Interviewer: A lone arginine stands out among the glutamates at this site. What protein does it belong to?

Designer: The target is a bacterial transcription regulator with a PadR N-terminal domain, and the binder is an antibody Fv. All structures and binding outcomes here are computed predictions, with no assay behind them.

Interviewer: The target sequence is: MSEPTRGLLPGTVDLVILQTLTQGPLHGFGVSRSIQARSEGALELQDAALYQALHRMERAGWIEAEWGVSDKGRRAKFYHLTAEGHRQLEQEVGFWRRYAEAVFKVLEPVASEG

The starting antibody is: VH: QVQLQESGPGLVKPSETLSLTCTVSGFSVSDFARHWVRQAPGKGLEWLGVIYKSGDIDYNTPFTSRLTISVDTSKNQFSLKLSSVTAADTAVYYCARTHVTRFDHWGQGTLVTVSS VL: EIVLTQSPDFQSVTPKEKVTITCRASQSIGTSLHWYQQKPDQSPKLLIKHASTLVSGIPSRFSGSGSGTDFTLTINSLEAEDAATYYCQQYTGTPATFGQGTKLEIK

In silico complex, binder last:
């Protein structure tokens, strides 16, 4: 049996990246590793999708990049969640919670006649 | 080269509207989140509200019914109106901008006194 | 709302001594905590960004540390010009909030 794909659903990429950055800035590879670690390996974000999302989110003003020093001692481009990004994250989490609740109401088993 | 400067009346009567303008140079108002922060004499800093890069606006909860923030992109300015003022609104008013989550540039501040 | 609580509120200090100011956040803010110095009749001046990164042009006697909820600003060898009020600040969500301030005076 092959394992299911560990890619993110298209509508969740920004949400997961924004949430990952709430605890501090990360360089792009650090974002990918954090997503994988926090999901216990269930989620993986491919490099192309990651950097496309980071660029889109920079243009939206939700993240900003600053140079910093990586854990290897080298200068690296670190992405920071802006206040606008925090606001966007709050809105996205609220939407997802409401959406997931609605979906599970539909998925509840129909009561069987006994 | 980045500068923000507050302007407006320094004295406002109770129940009237406090109105201030921040004139910006060295950057476009649309490129950064812009804020109003105030400081009552001898007290700490109190955040009032923000205009995001998107143009969306958030106000601090106690001020949502009295505070209006607006922008004039053509003049590179943004403004504050605080209605129904009382002596408790006496403060130095600052405009400022944020980079990421920090206030990296502040205006010089303008004292507004609410007095009969 | 994230409340920032500074300690102490006031400290009378002697030049050349080490001064430590703390800031505690009511919930984790990662490293998104910034420190400001405000002298009388002046606007606040950013000293430290992202908990521990010294801003260009700020003397190296200033340093910051911490993450999560507990943060510290240190002045390793106080100068007379460091007499001021110091604020911590966060903006990880609305509203942006500041600590109540720590006033340092020279003995």
């Amino acid at each position: 049996m092959s394992e299911p794909t560990r890619g993110l659903l298209p509508g969740t990429v920004d949400l997961v990246i924004l949430q990952t950055l709430t605890q501090g800035p990360l360089h792009g590879f650090g974002v990918s590793r954090s997503i994988q670690a926090r999901s216990e390996g269930a989620l993986e974000l491919q490099d192309a999708a990651l950097y496309q999302a980071l660029h889109r989110m920079e243009r939206a003003g939700w993240i900003e990049a600053e140079w910093g020093v990586s854990d290897k001692g080298r200068r690296a481009k670190f992405y920071h969640l802006t206040a606008e990004g925090h606001r966007q994250l709050e809105q996205e989490v609220g939407f997802w919670r409401r959406y997931a609740e609605a979906v599970f109401k539909v998925l509840e088993p129909v009561a069987s006649e006994g | 080269q980045v500068q923000l400067q507050e302007s407006g009346p320094g004295l406002v009567k109770p129940s009237e509207t406090l109105s201030l303008t921040c004139t910006v140079s060295g950057f476009s108002v649309s490129d950064f989140a812009r804020h109003w922060v105030r400081q009552a004499p001898g007290k700490g800093l109190e955040w009032l509200g923000v205009i995001y890069k998107s143009g969306d606006i958030d106000y601090n909860t106690p001020f949502t019914s009295r505070l209006t923030i607006s922008v004039d992109t053509s003049k590179n300015q943004f403004s504050l109106k605080l209605s129904s003022v009382t002596a408790a609104d006496t403060a130095v008013y600052y405009c400022a901008r944020t980079h990421v989550t920090r206030f990296d540039h502040w205006g010089q501040g303008t004292l507004v006194t609410v007095s009969s | 709302e994230i409340v920032l609580t500074q300690s102490p509120d006031f400290q009378s200090v002697t030049p050349k001594e080490k001064v430590t100011i703390t800031c505690r956040a009511s919930q984790s803010i990662g490293t998104s905590l910034h420190w400001y110095q405000q002298k009388p009749d002046q606007s606040p001046k950013l000293l430290i960004k992202h908990a521990s990164t010294l801003v260009s042009g700020i003397p190296s006697r200033f340093s910051g540390s911490g993450s999560g909820t507990d943060f510290t600003l240190t002045i390793n060898s106080l100068e007379a010009e460091d007499a001021a009020t110091y604020y911590c600040q966060q903006y990880t969500g609305t509203p942006a909030t500041f600590g109540q301030g720590t006033k340092l005076e020279i003995k």

Designer: Numbering runs sequentially along each chain, and VH or VL marks the antibody's residues.

Interviewer: Do VH D56R, VH V100A and VL T92Y compromise recognition of the target?

Designer: Yes, predicted recognition falls sharply, with no reliable pose. VH D56 pairs with that arginine, target R87, so reversing its charge plausibly causes repulsion. VH V100 and VL T92 also contact the target, so the blame cannot be divided. The start remains our baseline, the best design so far.

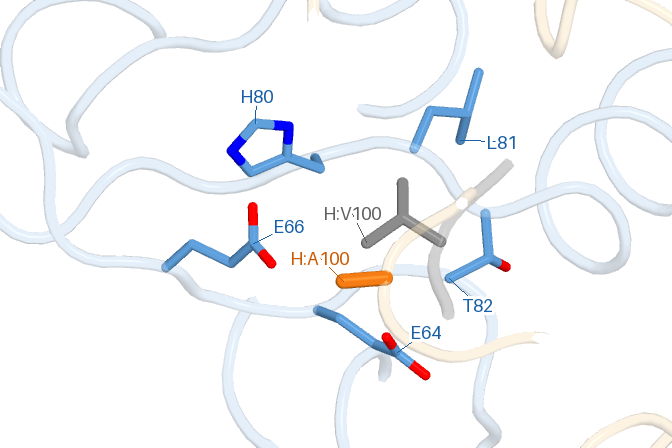
VH V100A is laid onto the baseline pose near target E64 and H80, with the old side chain gray, the new orange and target residues blue. Each close-up shows one of several predicted models, with close polar atoms joined by dashes; the description keeps to bonds found in a majority of the models.

Interviewer: What would you expect from VH Y52Q, D56G and D58E?

Designer: Expect much weaker binding. All three original side chains lie against target R87, the aspartates forming salt bridges. The variant has no dependable pose, perhaps because the arginine loses an aromatic neighbour and a charged partner together.

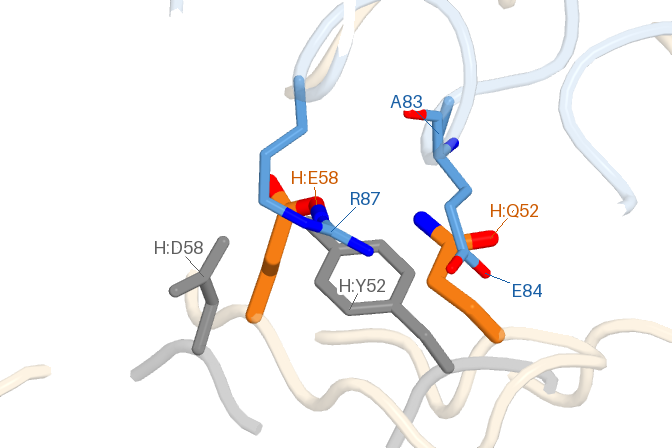
VH Y52Q and D58E appear with target A83, E84 and R87.

Interviewer: Might VL G93K be expected to bind more poorly?

Designer: No, it is predicted to bind better, and becomes the baseline. The glycine grazes target H86, while the lysine just reaches target E90, and VH H99 gains packing against target E64. Attraction between lysine and glutamate may help, though their contact is slight.

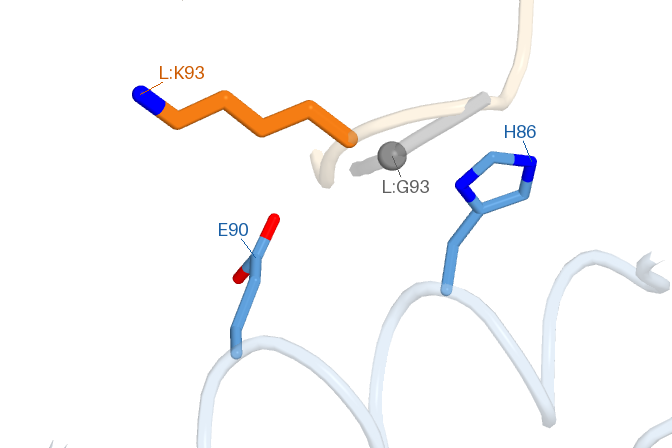
VL G93K appears with target H86 and E90.

Interviewer: Does VH K53Y confer improved recognition?

Designer: No, predicted recognition is far worse, without a trustworthy pose. In this baseline the lysine only brushes target G61 and E84, so its contacts explain little. A flexible, positive side chain may suit the acidic surroundings better than a bulky ring.

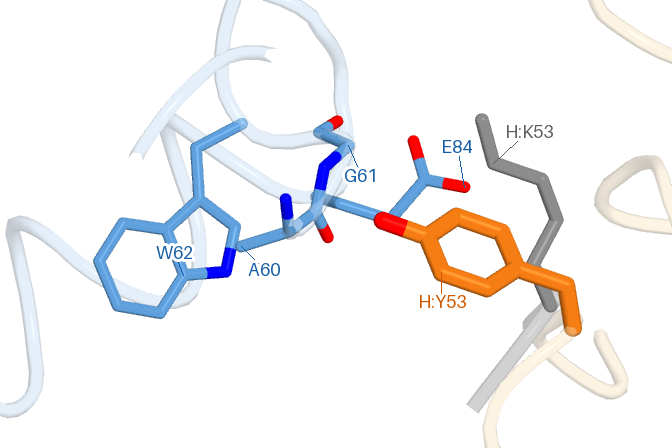
VH K53Y is laid onto the baseline pose near target G61 and E84.

Interviewer: Do VL G30P, S32Y and K49V compromise recognition?

Designer: Yes, modelled recognition worsens. The proline and tyrosine turn faint contacts into packing along target Q23 to P25, and the tyrosine hydrogen-bonds to target L81's backbone. But framework VL K49's light touch on target E66 goes, as does VH V100's backbone bond to target A83. The gains may disturb the fit elsewhere.

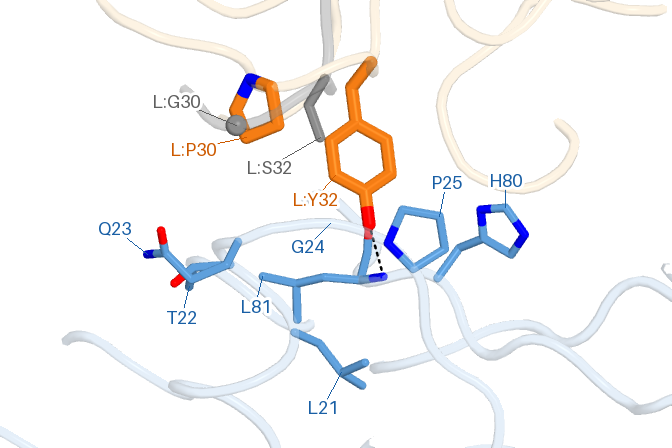
VL S32Y and G30P appear with target Q23, G24, P25 and L81.

Interviewer: What would you expect with VL G30Y, H50T and Y91L?

Designer: Expect weaker binding. The new tyrosine rests on target T22 and Q23, and leucine keeps the contact with target A83. Threonine, however, loses the histidine's packing against target H80, and VL S28 and T92 lose hydrogen bonds. Those losses may outweigh the gains.

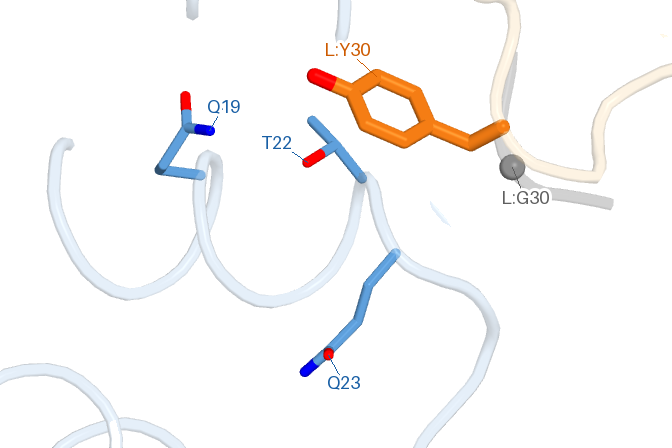
VL G30Y appears with target Q19, T22 and Q23.

Interviewer: Might a variant with VH Y52Q, VH K53H and VL S28K bind more poorly?

Designer: Yes, far poorer binding is expected, in a different pose. VH Y52's packing on target E84 and R87 gives way to glancing contacts around target V69 to G73. The histidine meets target F78, and VL S28's hydrogen bond to target Q23 disappears. Some of the replaced residues probably help set the original orientation.

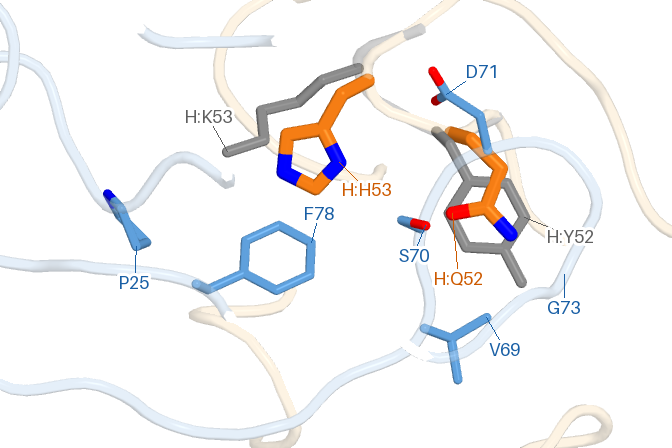
VH Y52Q and K53H appear near target V69, G73 and F78, with the baseline laid onto the variant's pose.

Interviewer: Do VH D58N, VL I29L and VL K93R improve recognition?

Designer: No, predicted recognition drops steeply, and no convincing pose emerges. Asparagine removes the charge behind VH D58's salt bridge to target R87. That is a reasonable suspect, since both VL positions make only marginal contact, but it is not isolated.

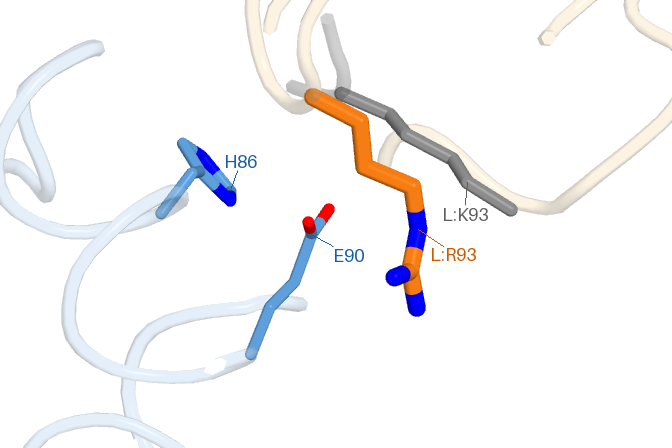
VL K93R is laid onto the baseline pose near target H86 and E90.

Interviewer: Do VH T101N, VL Y91H and VL T92Y compromise recognition?

Designer: No, predicted recognition improves, and all three enter the baseline. VH N101 trades packing on target T82 and A83 for a hydrogen bond to target L81's backbone. VL H91 still covers target A83. VL Y92 keeps packing against target H86, losing a backbone bond there but bonding to target T22's backbone. Elsewhere, VH K53 pairs with target E64, though VH D56 nears the like-charged target E84. The benefit belongs to the set.

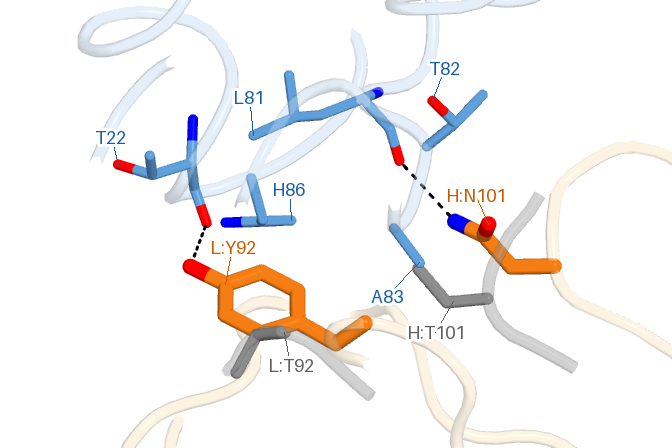
VH T101N and VL T92Y appear with target T22, L81 and H86.

Interviewer: What would you expect from VL H91N?

Designer: Expect roughly unchanged binding. The smaller asparagine scarcely reaches target A83, which suggests that the histidine's close packing there is dispensable. The baseline keeps histidine.

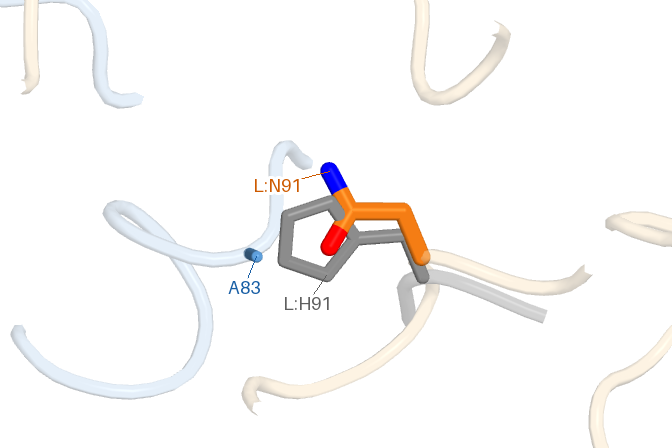
VL H91N appears with target A83.

Interviewer: Might VH K53R with VL G30E and H91M bind more poorly?

Designer: Yes, much poorer binding is expected. Yet arginine keeps the salt bridge to target E64 and bonds to target E58's backbone, glutamate engages target Q23 and G24, and methionine still covers target A83. VH V100 loses packing on target E66, but the contacts hardly explain so large a fall.

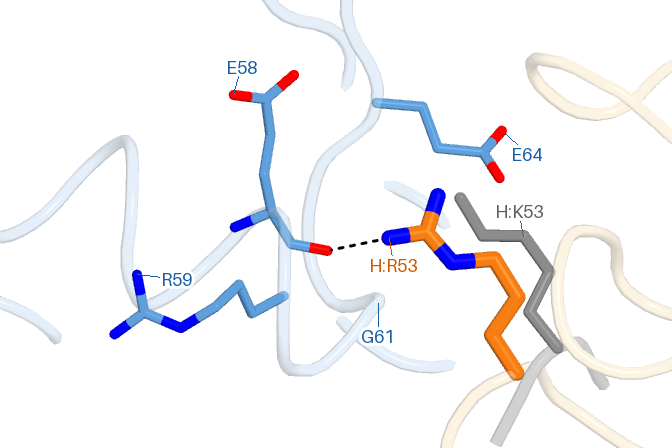
VH K53R appears with target E58, G61 and E64.

Interviewer: Does VH K53R alone improve recognition?

Designer: No, predicted recognition is about the same, and lysine stays. Here arginine exchanges the salt bridge with target E64 for a hydrogen bond to target E58's backbone. The previous round's loss therefore probably comes from its VL changes or from the combination.

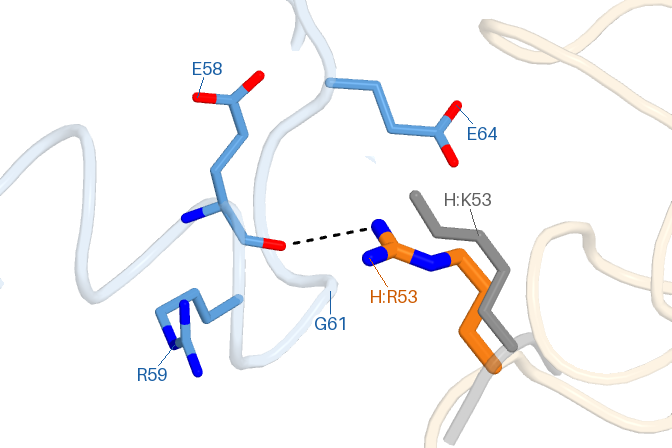
VH K53R appears with target E58, R59 and E64.

Interviewer: Do VH D58H, VL H50S and VL Y92S compromise recognition?

Designer: Yes, it is predicted to suffer. The new histidine still meets target R87, but a hydrogen bond replaces the salt bridge. VL S50 loses hold of target E66 and H80, while VL S92 gives up target T22 and only skims target H86. Serine seems too short for these gaps.

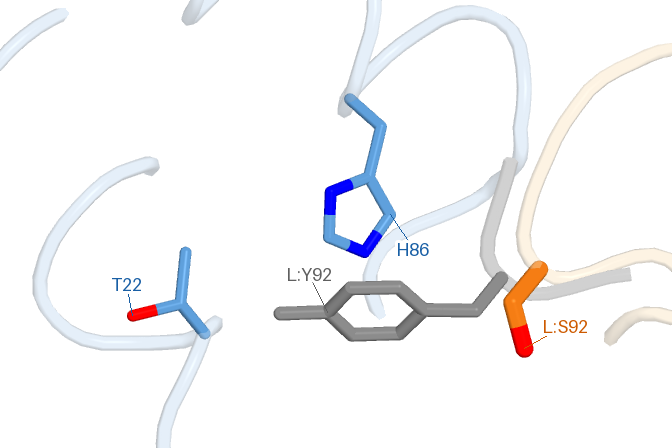
VL Y92S appears with target T22 and H86.

Interviewer: What would you expect with VH V100Y, VL Y92R and VL K93S?

Designer: Expect far weaker binding, with no credible pose. VH V100 fits against target E66 and H80, where tyrosine may be too large. The VL changes remove a ring from beside target H86 and a lysine that now forms a salt bridge with target E90. Any of these could matter.

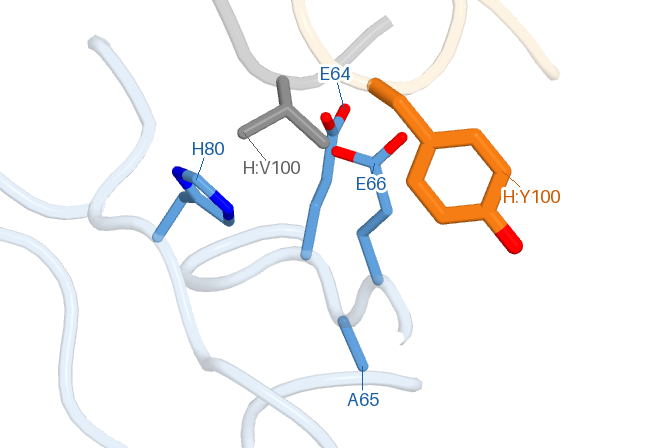
VH V100Y appears with target E64, E66 and H80.

Interviewer: Might VH H99F, VH N101Q and VL T31I give poorer binding?

Designer: No, better binding is predicted, and this becomes the baseline. Where their predecessors make little contact, phenylalanine settles against target E66 and isoleucine against target P25. Glutamine preserves the amide's bond to target L81's backbone. Added nonpolar packing is a plausible reason, even though VH V100 loses its packing on target E66.

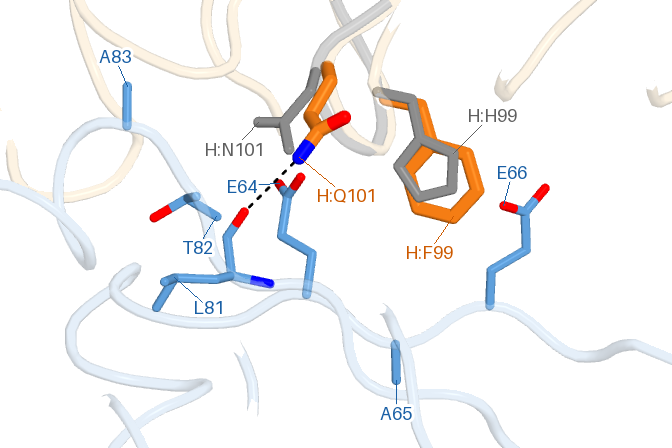
VH N101Q and H99F appear with target E66, L81 and T82.

Interviewer: Do VH K53D, S54G and F99L improve recognition?

Designer: No, modelled recognition is much worse, and the pose is unresolved. Aspartate puts a negative charge where lysine pairs with target E64, glycine removes the hydroxyl that bonds to target E84, and leucine replaces the ring against target E66. Repulsion may well contribute.

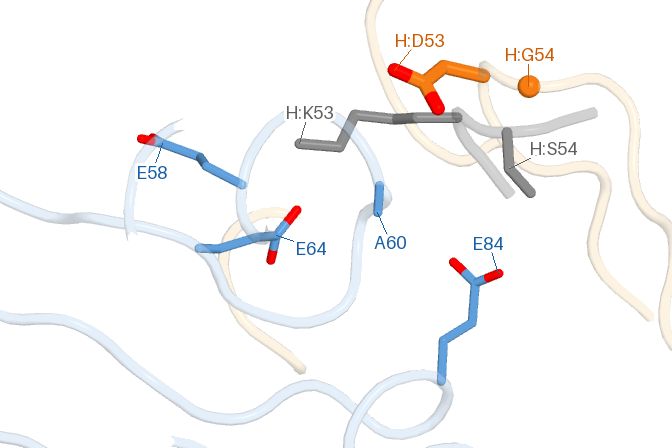
VH K53D and S54G are laid onto the baseline pose near target E64 and E84.

Interviewer: Do VH S54G, VL H91N and VL K93R compromise recognition?

Designer: Yes, severely in the prediction, which offers no reliable pose. VL H91N alone is tolerated in an earlier baseline, so suspicion falls on losing VH S54's bond to target E84 or altering VL K93's fit against target H86 and E90. Neither change is seen alone.

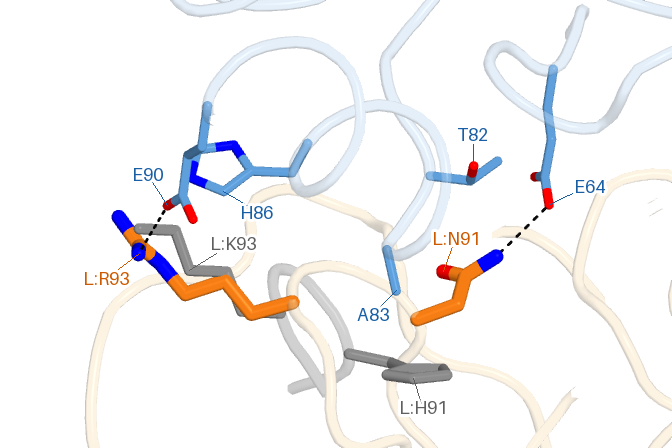
VL K93R and H91N appear with target A83, H86 and E90.

Interviewer: Which design comes out best overall?

Designer: The one carrying VH H99F and T101Q with VL T31I, Y91H, T92Y and G93K. It is predicted to bind far better than the start, with moderate confidence in its interface.

Its sequence is: VH: QVQLQESGPGLVKPSETLSLTCTVSGFSVSDFARHWVRQAPGKGLEWLGVIYKSGDIDYNTPFTSRLTISVDTSKNQFSLKLSSVTAADTAVYYCARTFVQRFDHWGQGTLVTVSS VL: EIVLTQSPDFQSVTPKEKVTITCRASQSIGISLHWYQQKPDQSPKLLIKHASTLVSGIPSRFSGSGSGTDFTLTINSLEAEDAATYYCQQHYKTPATFGQGTKLEIK

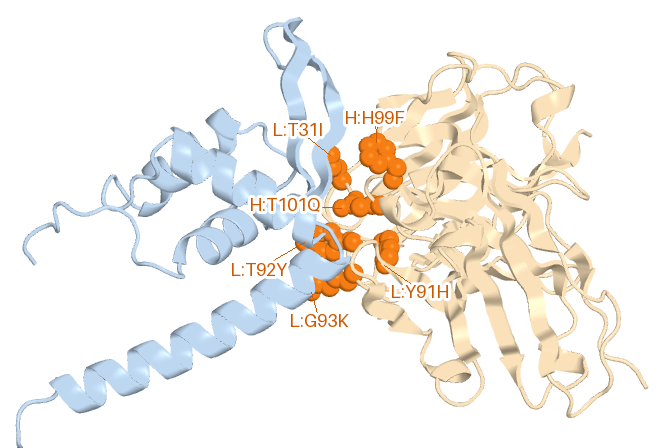
The whole final complex shows the target pale blue, the binder pale orange and side chains differing from the start as orange spheres.

Interviewer: What does this target want from a binder?

Designer: The predictions favor matched charges: VH K53 facing target E64, VH R102 and VL K49 facing target E66, VL K93 facing target E90, and acidic VH D58 facing target R87. Of these, only VL K93 shows a gain as a single change.

They also favor aromatic VH Y52 and the hydroxyl of VH S54 at target E84, an amide at VH 101 for target L81's backbone, and compact VH V100 with VL H50 against target H80. Further packing comes from VH F99 on target E66, VL I31 on target P25 and VL Y92 on target H86, although that evidence rests on grouped changes.

VH 53 tolerates arginine and VL 91 tolerates asparagine. The predictions disfavor tyrosine at VH 53, and combinations that reverse paired charges, strip the partners of target R87 or E84, or shrink VL H50. Extra contacts around VL 30 are no guarantee either: every variant changing that position is predicted to bind worse.